Client: The target is a terminase, with this sequence: MGLSPGLRHNAQLAARESLSAGQALVASPESLHTYLREMKHDVEQLRQLPTIADRILRKRDVLLPKWQPVAARYVESGEVFNNLIFAYCVIWLFDAGDFDTALDWAEVAIAQSQPTPENIKSTFPAFVADTVLAWAQREAEHGHSVEPYFSRVFTHIRHDWRLHEEINAKWFKFAALLLLRDSKGRPMPSAVEDANILQAADELLAQAHAFHPLVGVKSLREKIAMRLRKLNPLPHGGADAGEDAARLLAQHATDPGQSAFQQSAQDAAP

The starting minibinder is: MSAQEEFDDFLLAVMRALSNGDREELIKVLRKQFPDLSDEEVKKLADYLYEEYLEFFHPDPSDFKKK

Predicted starting complex, target first:
């Protein structure tokens, strides 16, 4: 047995007025009921929007300003429970492009074992890995930096997130492609002068293949081998290709004499 | 603490109790927030909120077509 019809109607009117005027909602049980239903309504309305771009704008301009403060209070509280508002906000922050906050909160959500909302079929680690990789691929195609977000997630992938081997393979392959980029953002093993970069990239590609043989690395590894033969370097040990790649990427960001592309991309950022 | 922060903390306490399926904790939280409600009114509110919470976790339109 729910609240009486008249009581429910009056609470709905009061809650709408409070939300639109920014008024605090501590006054009544009817306001609480209406507020909880607003979350369900907001999610359903996203599905009715015709394009991905429209949904992104709604998330950024309406839903996040409305719900992000509640999720922030949850994060600040240090309490742990399955929190659907928090889970949606993490996803919406990625869609809105606020990767700094999104990754901060995703790390919390993953540490808490938060389930994703029902409309998201992957787990949070898989969702984050796929989302950041797709973003990084688009940025790299335009010659843009993928840092700091690529390295932040790659560290988790190497150390503490459990992911399907196909996802791991894509990440290791793409890390190799990043190391091999020329001044125009294209993977060009033949233009790489540093044998350490070539060897780290080859070891990443070997690991990608070991995770998932169909990831497709053969042609790229052959080009690396050809370039290494021309450079004729002393043998190197690569016991931890992921740590080597992270170190080399960081060195390129802080040493302007390394790669013209990496130096140029870092300097050209707005 | 602002009134908005107090409401957000109350909302989180409610959500925690609902998420855990902890009816007694929910009743405790509601009784503290609404001291003017009778014990019977608080219990009815708790049960009603739990029913709404269950619908909230089933956002599939086919589940929504209950009537």
């Amino acid at each position: 047995m729910g609240l009486s019809p008249g009581l429910r109607h009056n609470a709905q009117l009061a809650a709408r007025e409070s939300l639109s005027a920014g008024q605090a909602l501590v006054a009544s049980p009817e306001s609480l009921h209406t507020y909880l239903r607003e979350m369900k309504h907001d999610v359903e309305q996203l599905r009715q929007l015709p394009t991905i771009a429209d949904r992104i704008l709604r998330k950024r301009d309406v839903l996040l300003p409305k719900w992000q403060p509640v999720a922030a209070r949850y994060v600040e509280s240090g309490e742990v429970f399955n929190n659907l508002i928090f889970a949606y906000c993490v996803i919406w922050l990625f869609d809105a492009g606020d990767f700094d906050t999104a990754l901060d909160w995703a790390e919390v959500a993953i540490a808490q074992s938060q389930p994703t909302p029902e409309n998201i079929k992957s787990t949070f680690p898989a969702f984050v890995a796929d989302t950041v990789l797709a973003w990084a691929q688009r940025e790299a195609e335009h010659g843009h930096s993928v840092e700091p977000y690529f390295s932040r997630v790659f560290t988790h992938i190497r150390h503490d997130w459990r992911l399907h081997e196909e996802i791991n393979a894509k990440w290791f392959k793409f890390a190799a492609l990043l190391l091999l980029r020329d001044s125009k953002g294209r993977p060009m093993p033949s233009a790489v002068e540093d044998a350490n970069i070539l060897q780290a990239a080859d070891e990443l590609l070997a690991q990608a293949h070991a995770f998932h043989p169909l990831v497709g690395v053969k042609s790229l590894r052959e080009k690396i081998a050809m370039r290494l033969r021309k450079l004729n370097p002393l043998p190197h040990g690569g016991a931890d290709a992921g740590e080597d790649a992270a170190r080399l990427l960081a060195q390129h960001a802080t040493d302007p004499g390394q790669s013209a592309f990496q130096q140029s991309a870092q300097d050209a950022a707005p | 603490m602002s009134a908005q922060e107090e409401f957000d903390d109350f909302l989180l306490a409610v959500m925690r109790a609902l998420s855990n399926g902890d009816r007694e904790e929910l009743i405790k939280v509601l009784r503290k927030q609404f001291p003017d409600l009778s014990d019977e009114e608080v219990k009815k509110l708790a049960d009603y909120l739990y029913e709404e919470y269950l619908e909230f976790f089933h956002p599939d339109p086919s589940d929504f077509k209950k009537k």

Consultant: Every structure and outcome here is computed, so each verdict reflects a predicted interface rather than an assay.

Client: Would L11F, in the binder's first helix, tighten or loosen the grip on the target?

Consultant: Tighten it greatly, by prediction. Leucine touches the target's Y35 and V70, while phenylalanine keeps Y35 and trades V70 for L32, L36 and I85. The larger ring probably fills this hydrophobic patch better. This candidate becomes the parent, the design on which further swaps are made.

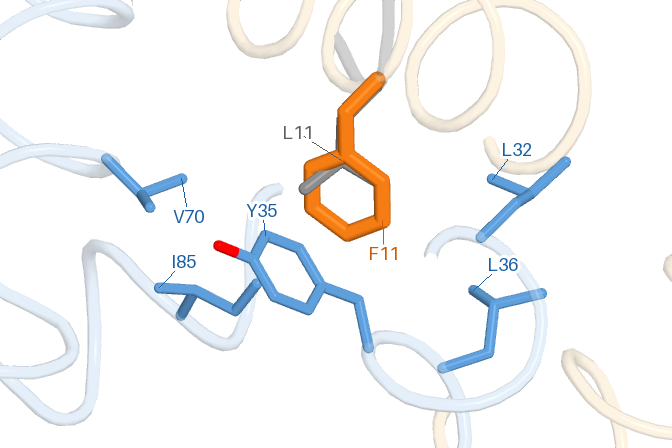
L11F, with the old side chain gray, the new one orange, and target residues L32, Y35, L36, V70 and I85 blue. Here and below, any dashes link polar atoms that lie close in one sampled model; only those that persist from model to model count as bonds in the text.

Client: What is the expected outcome of F11K relative to that parent?

Consultant: Likely impaired. Lysine keeps the target's Y35, touches H33 and forms a salt bridge with E38, but leaves L32, L36 and I85. The binder shifts, and its E5 loses the target's R73. The new charge pair apparently cannot replace the buried ring, so F11 stays.

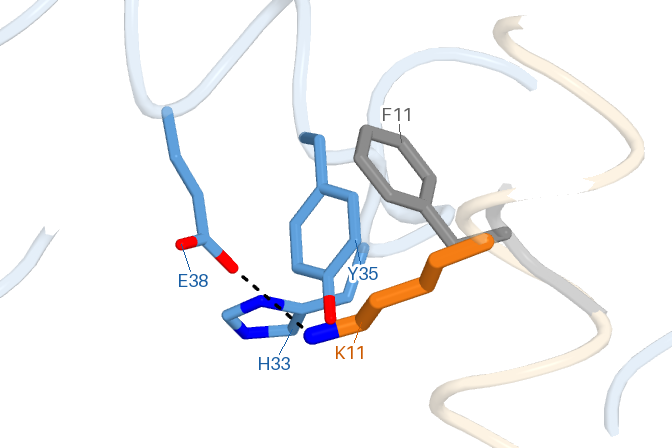
F11K beside target residues H33, Y35 and E38.

Client: If we introduce E5P, should we expect the binder to improve?

Consultant: No, expect a decline. The binder's E5, early in the first helix, lies against the target's R73 and forms a salt bridge with it. Proline hardly reaches R73, has no charge to offer, and may also disturb the helix.

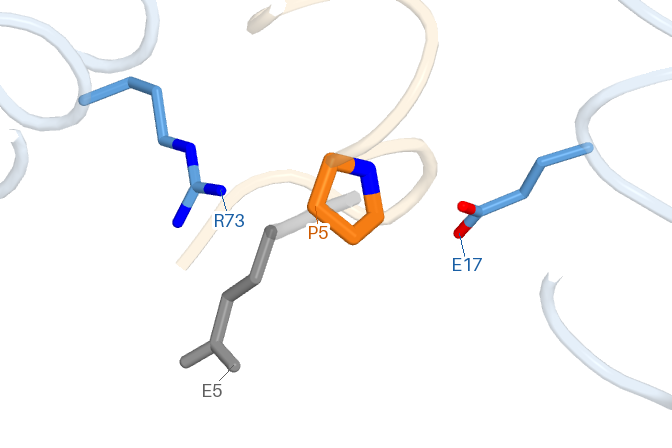
E5P with target residues E17 and R73.

Client: Would L30S, in the second helix, strengthen or weaken the hold?

Consultant: Weaken it severely, in the prediction. Leucine only grazes the target's L32, and serine makes no steady contact. The binder's L18 also loses the target's L36, but these small changes hardly explain such a drop. Perhaps L30 supports the binder's own core.

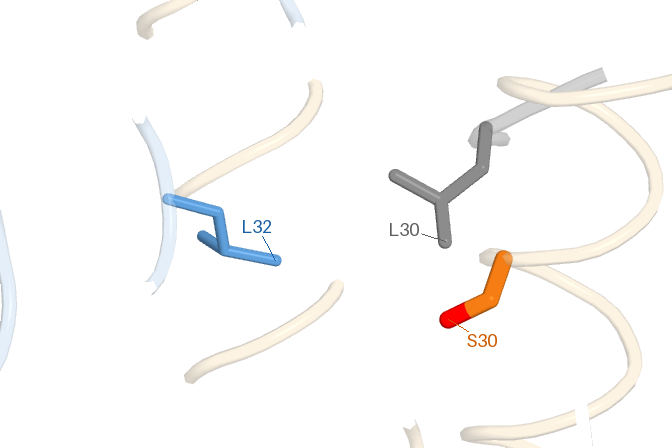
L30S near target residue L32.

Client: How is L12M, in the first helix, expected to compare with the parent?

Consultant: Likely much worse. Leucine rests against the target's R73 and Y74, whereas methionine meets F81 instead and the binder shifts. The salt bridge from binder E5 to target R73 is lost too. Leucine's compact, branched shape may help keep the helix seated.

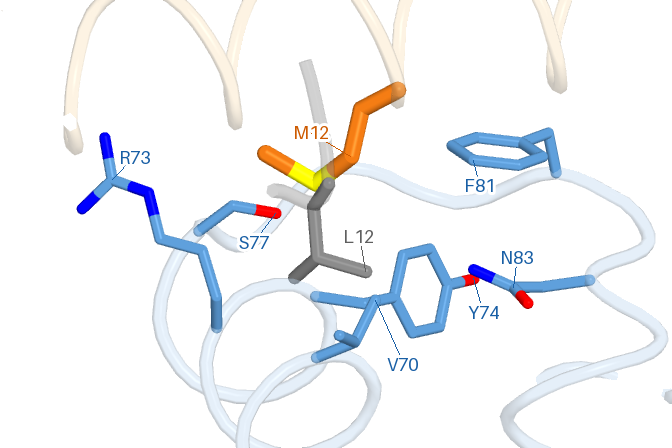
L12M among target residues V70, R73, Y74 and F81.

Client: Should we expect a gain from K65S, in the binder's tail?

Consultant: No, expect no meaningful change. Lysine touches the target's T116 and serine has no lasting partner, which suggests that this peripheral contact contributes little. The parent keeps K65.

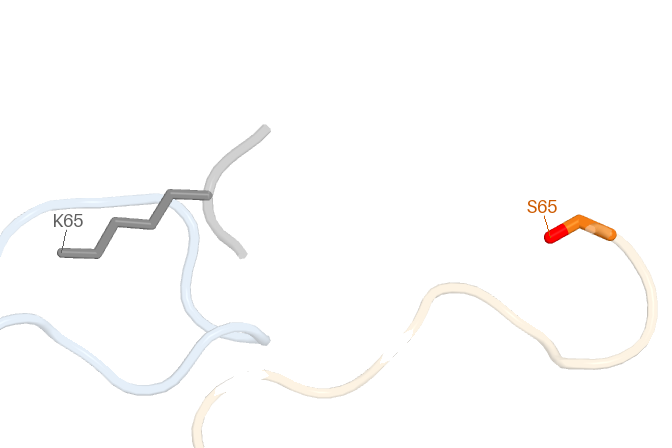
K65S, with no target residue close enough to be drawn.

Client: Would M15L tighten or loosen the grip?

Consultant: Tighten it, according to the prediction. Both side chains sit on the first helix against the target's F81, so the contacts don't explain the gain. Leucine is less flexible and may lose less freedom on settling against the ring. The parent now carries L11F and M15L.

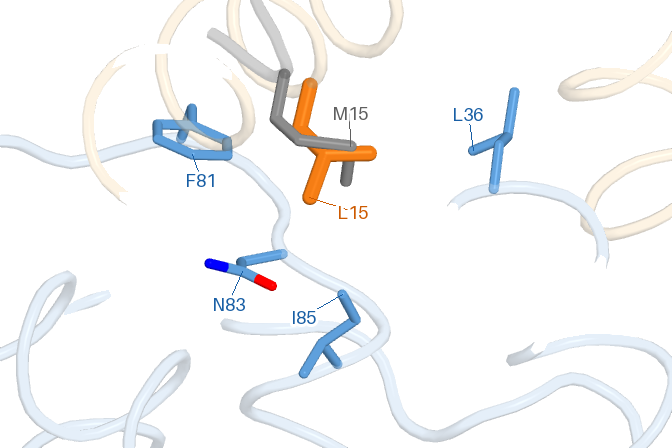
M15L with target residues L36, F81, N83 and I85.

Client: What is the expected result of R16K, next door?

Consultant: Likely comparable to the parent. Arginine and lysine both form a salt bridge with the target's E79 and lie against F81. A long, positively charged side chain seems to be enough here. With no clear gain, R16 stays.

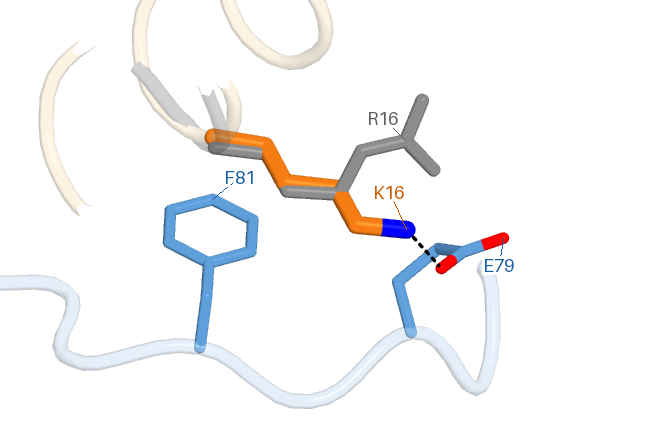
R16K beside target residues E79 and F81.

Client: If we make S19A, further along that helix, should the binder improve?

Consultant: No, expect about the same. Serine touches the target's F81 and hydrogen-bonds to the backbone of N82. Alanine keeps only the F81 contact, so the hydrogen bond appears dispensable. The parent is unchanged.

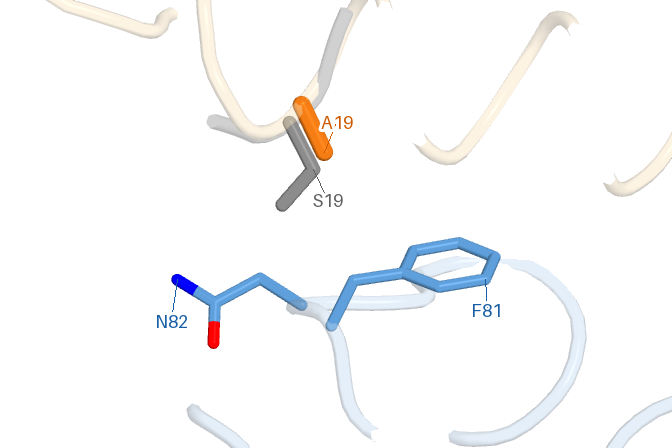
S19A beside target residues F81 and N82.

Client: Would F11L firm up or relax the hold of this parent?

Consultant: Relax it greatly, by prediction. Phenylalanine spans the target's L32, Y35, L36 and I85, while leucine reaches only Y35. This reversal mirrors the first swap and suggests that being hydrophobic is not sufficient, since the patch also rewards the ring's size and shape.

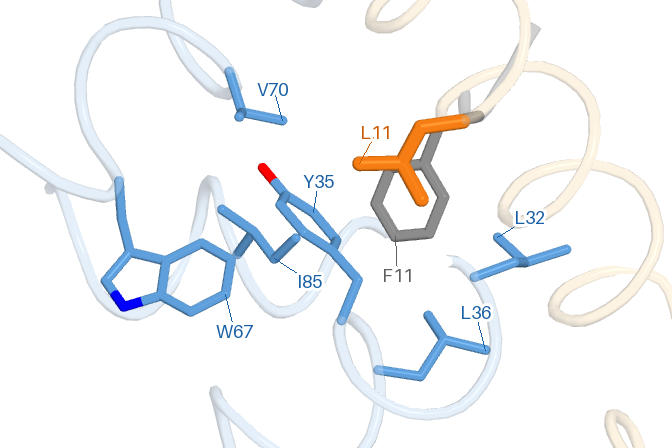
F11L among target residues L32, Y35, L36 and I85.

Client: What outcome is expected for L12K?

Consultant: Likely far poorer than the parent. Here leucine nestles against the target's V70, R73 and Y74. With lysine, the binder's placement is too uncertain to read contacts from. A positive charge on a largely nonpolar patch, close to R73, is a plausible cause.

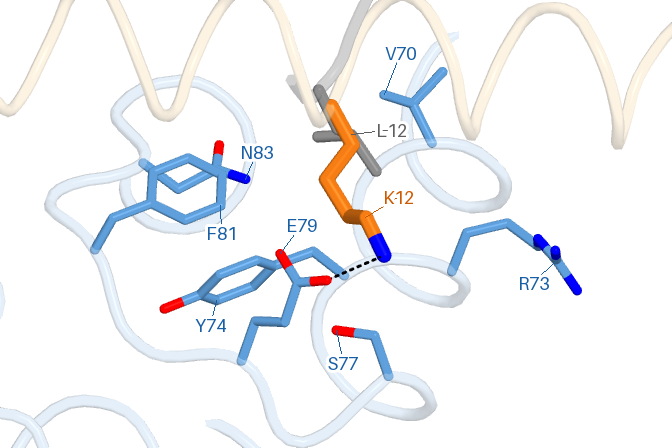
L12K with target residues V70, R73, Y74 and E79.

Client: Should we expect F11D to improve the binder?

Consultant: No, expect a steep decline. Of the ring's partners on the target, aspartate retains only Y35. The binder shifts, and its F7 leaves the target's L25 and A27. A short, charged side chain probably leaves the hydrophobic patch unfilled and is costly to shield from water.

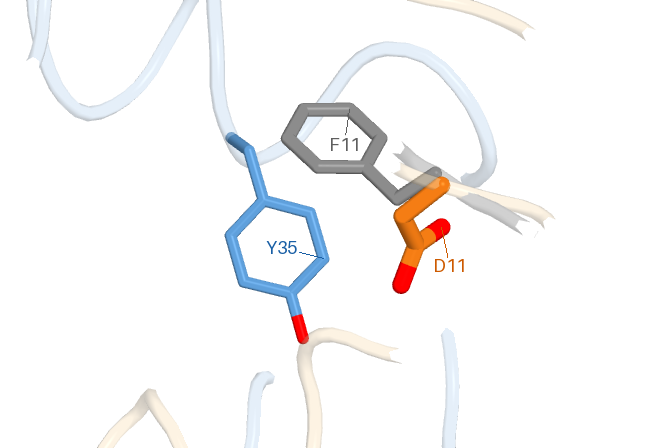
F11D beside target residue Y35.

Client: Would Q4N, near the start of the first helix, tighten or loosen the grip?

Consultant: Neither, likely. Glutamine only brushes the target's Q23, A24, L25 and Y35, and the shorter asparagine is just as loosely engaged, with G22 in place of Y35. Either amide seems acceptable at this edge, and Q4 stays.

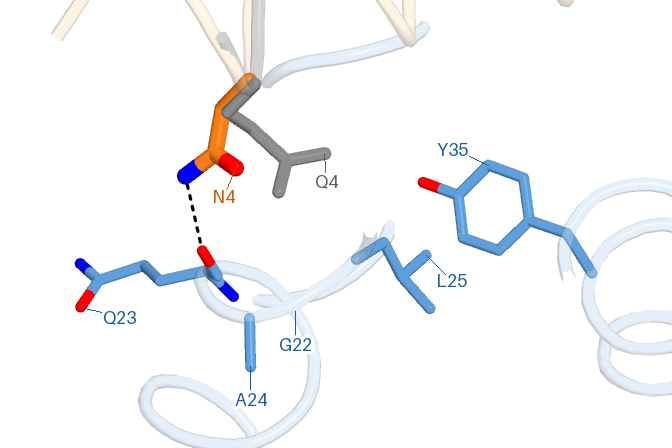
Q4N near target residues G22, Q23, A24, L25 and Y35.

Client: How is L12R expected to fare against the parent?

Consultant: Likely badly impaired. Arginine keeps the target's Y74, reaches S77 and F81, and forms a salt bridge with E79. However, it gives up leucine's snug contact with V70 and R73 and brings its own positive charge close to R73. Repulsion and poorer fit probably outweigh the new bridge.

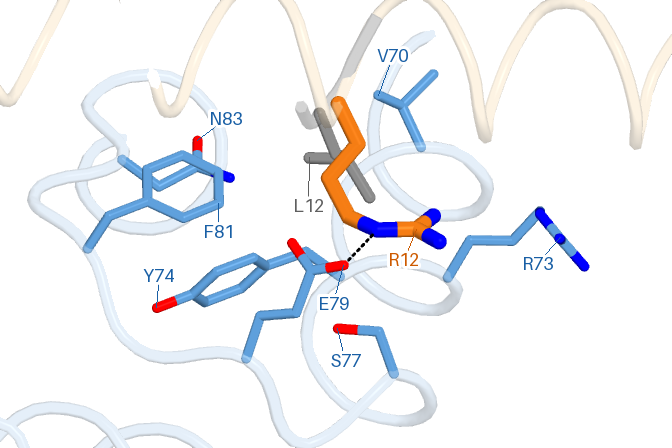
L12R among target residues R73, Y74, S77, E79 and F81.

Client: If we introduce Y48E, in the third helix, should we expect improvement?

Consultant: Yes, improvement is expected. Tyrosine leans on the target's H33 and hydrogen-bonds to it, while glutamate scarcely touches it. Elsewhere, the binder's Q4 gains a hydrogen bond to target Y35, and its F7 gains target S31 and L32. Removing the bulky ring may let the first helix settle better, though that link is uncertain. Y48E joins L11F and M15L in the parent.

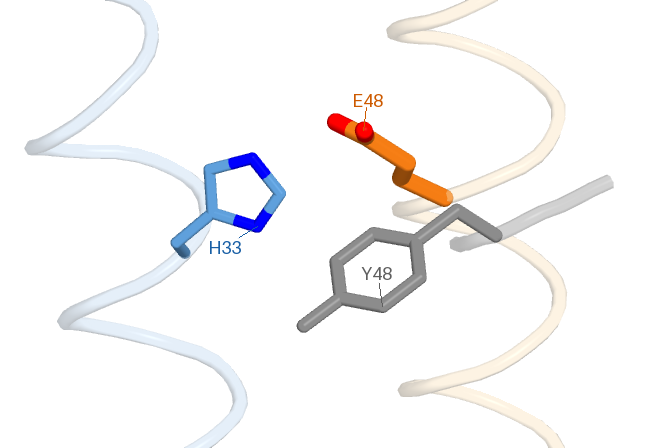
Y48E beside target residue H33.

Client: Would L12F strengthen or weaken the hold?

Consultant: Weaken it sharply, the prediction says. Phenylalanine keeps leucine's target partners, R73 and Y74, and adds V70 and F81, yet the binder's S19 and F57 lose their links to target N82 and M39. The ring may be too bulky to let the rest sit properly. Touching more residues need not mean fitting better.

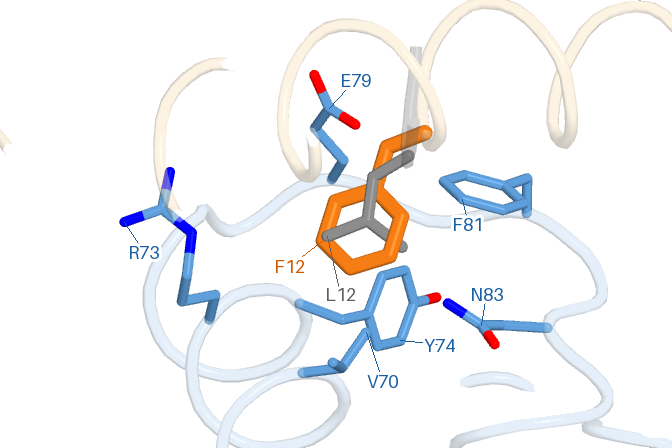
L12F among target residues V70, R73, Y74 and F81.

Client: What is the expected outcome of L15I?

Consultant: Likely worse than the parent. Both isomers touch the target's F81. The binder's E48 gains a hydrogen bond to target H33, but its Q4 and F7 lose the contacts that arrived with Y48E. Isoleucine branches closer to the backbone, which may nudge the helix out of position.

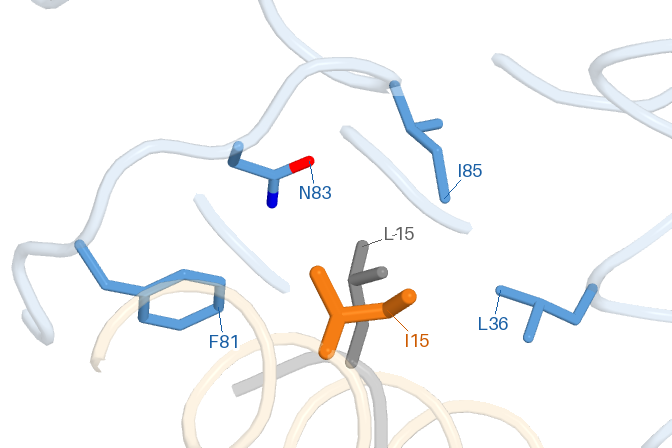
L15I with target residues L36, F81, N83 and I85.

Client: Should we expect L12M to help, now that the parent has M15L and Y48E?

Consultant: No, expect a decline, though a milder one than before. Methionine keeps the target's Y74 but loses R73. In both backgrounds, the flexible, unbranched chain appears to fit less well than leucine.

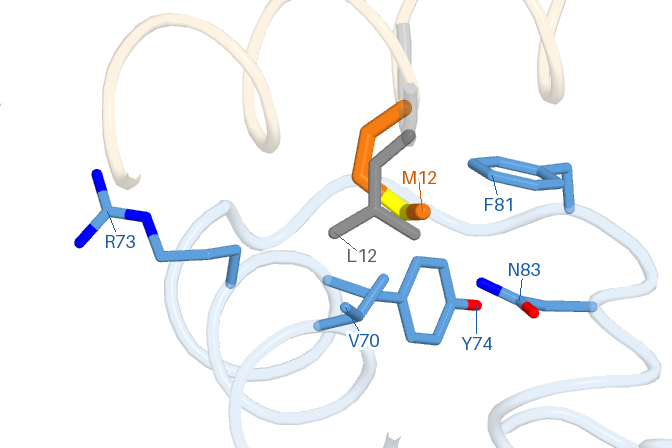
L12M in the updated parent, with target residues V70, R73, Y74 and F81.

Client: Which design comes out best overall?

Consultant: The one carrying L11F, M15L and Y48E, which is predicted to bind far better than the start, with a confidently modelled interface. Its sequence is: MSAQEEFDDFFLAVLRALSNGDREELIKVLRKQFPDLSDEEVKKLADELYEEYLEFFHPDPSDFKKK

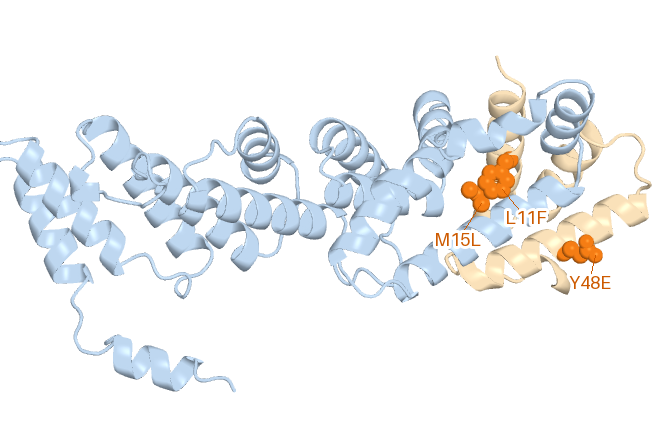
The final complex, with the target pale blue, the binder pale orange and the changed side chains as orange spheres.

Client: So what does this target want from a binder?

Consultant: The predictions favor a closely fitted hydrophobic face on the binder's first helix. They want phenylalanine at 11, against target Y35, L36 and I85. At 12 they want leucine, against target R73 and Y74, since every longer, bulkier or charged replacement tried does worse. At 15, facing target F81, leucine beats both methionine and isoleucine.

Around that face, they favor keeping the binder's E5 near target R73, and either arginine or lysine at 16 for target E79. Glutamate is preferred to tyrosine at 48, and L30 is worth keeping despite its faint contact. Binder positions 4, 19 and 65 tolerate the swaps tried. The binder's F7, F34, F56 and F57 also make broad hydrophobic contact, and its D9, E52 and E55 pair with target R73, R37 and K40, though no candidate tests them.

The swaps to avoid, by these predictions, are a charge or a smaller side chain at 11, a positive charge or a ring at 12, proline at 5 and serine at 30. A new salt bridge does not appear to make up for a lost hydrophobic fit.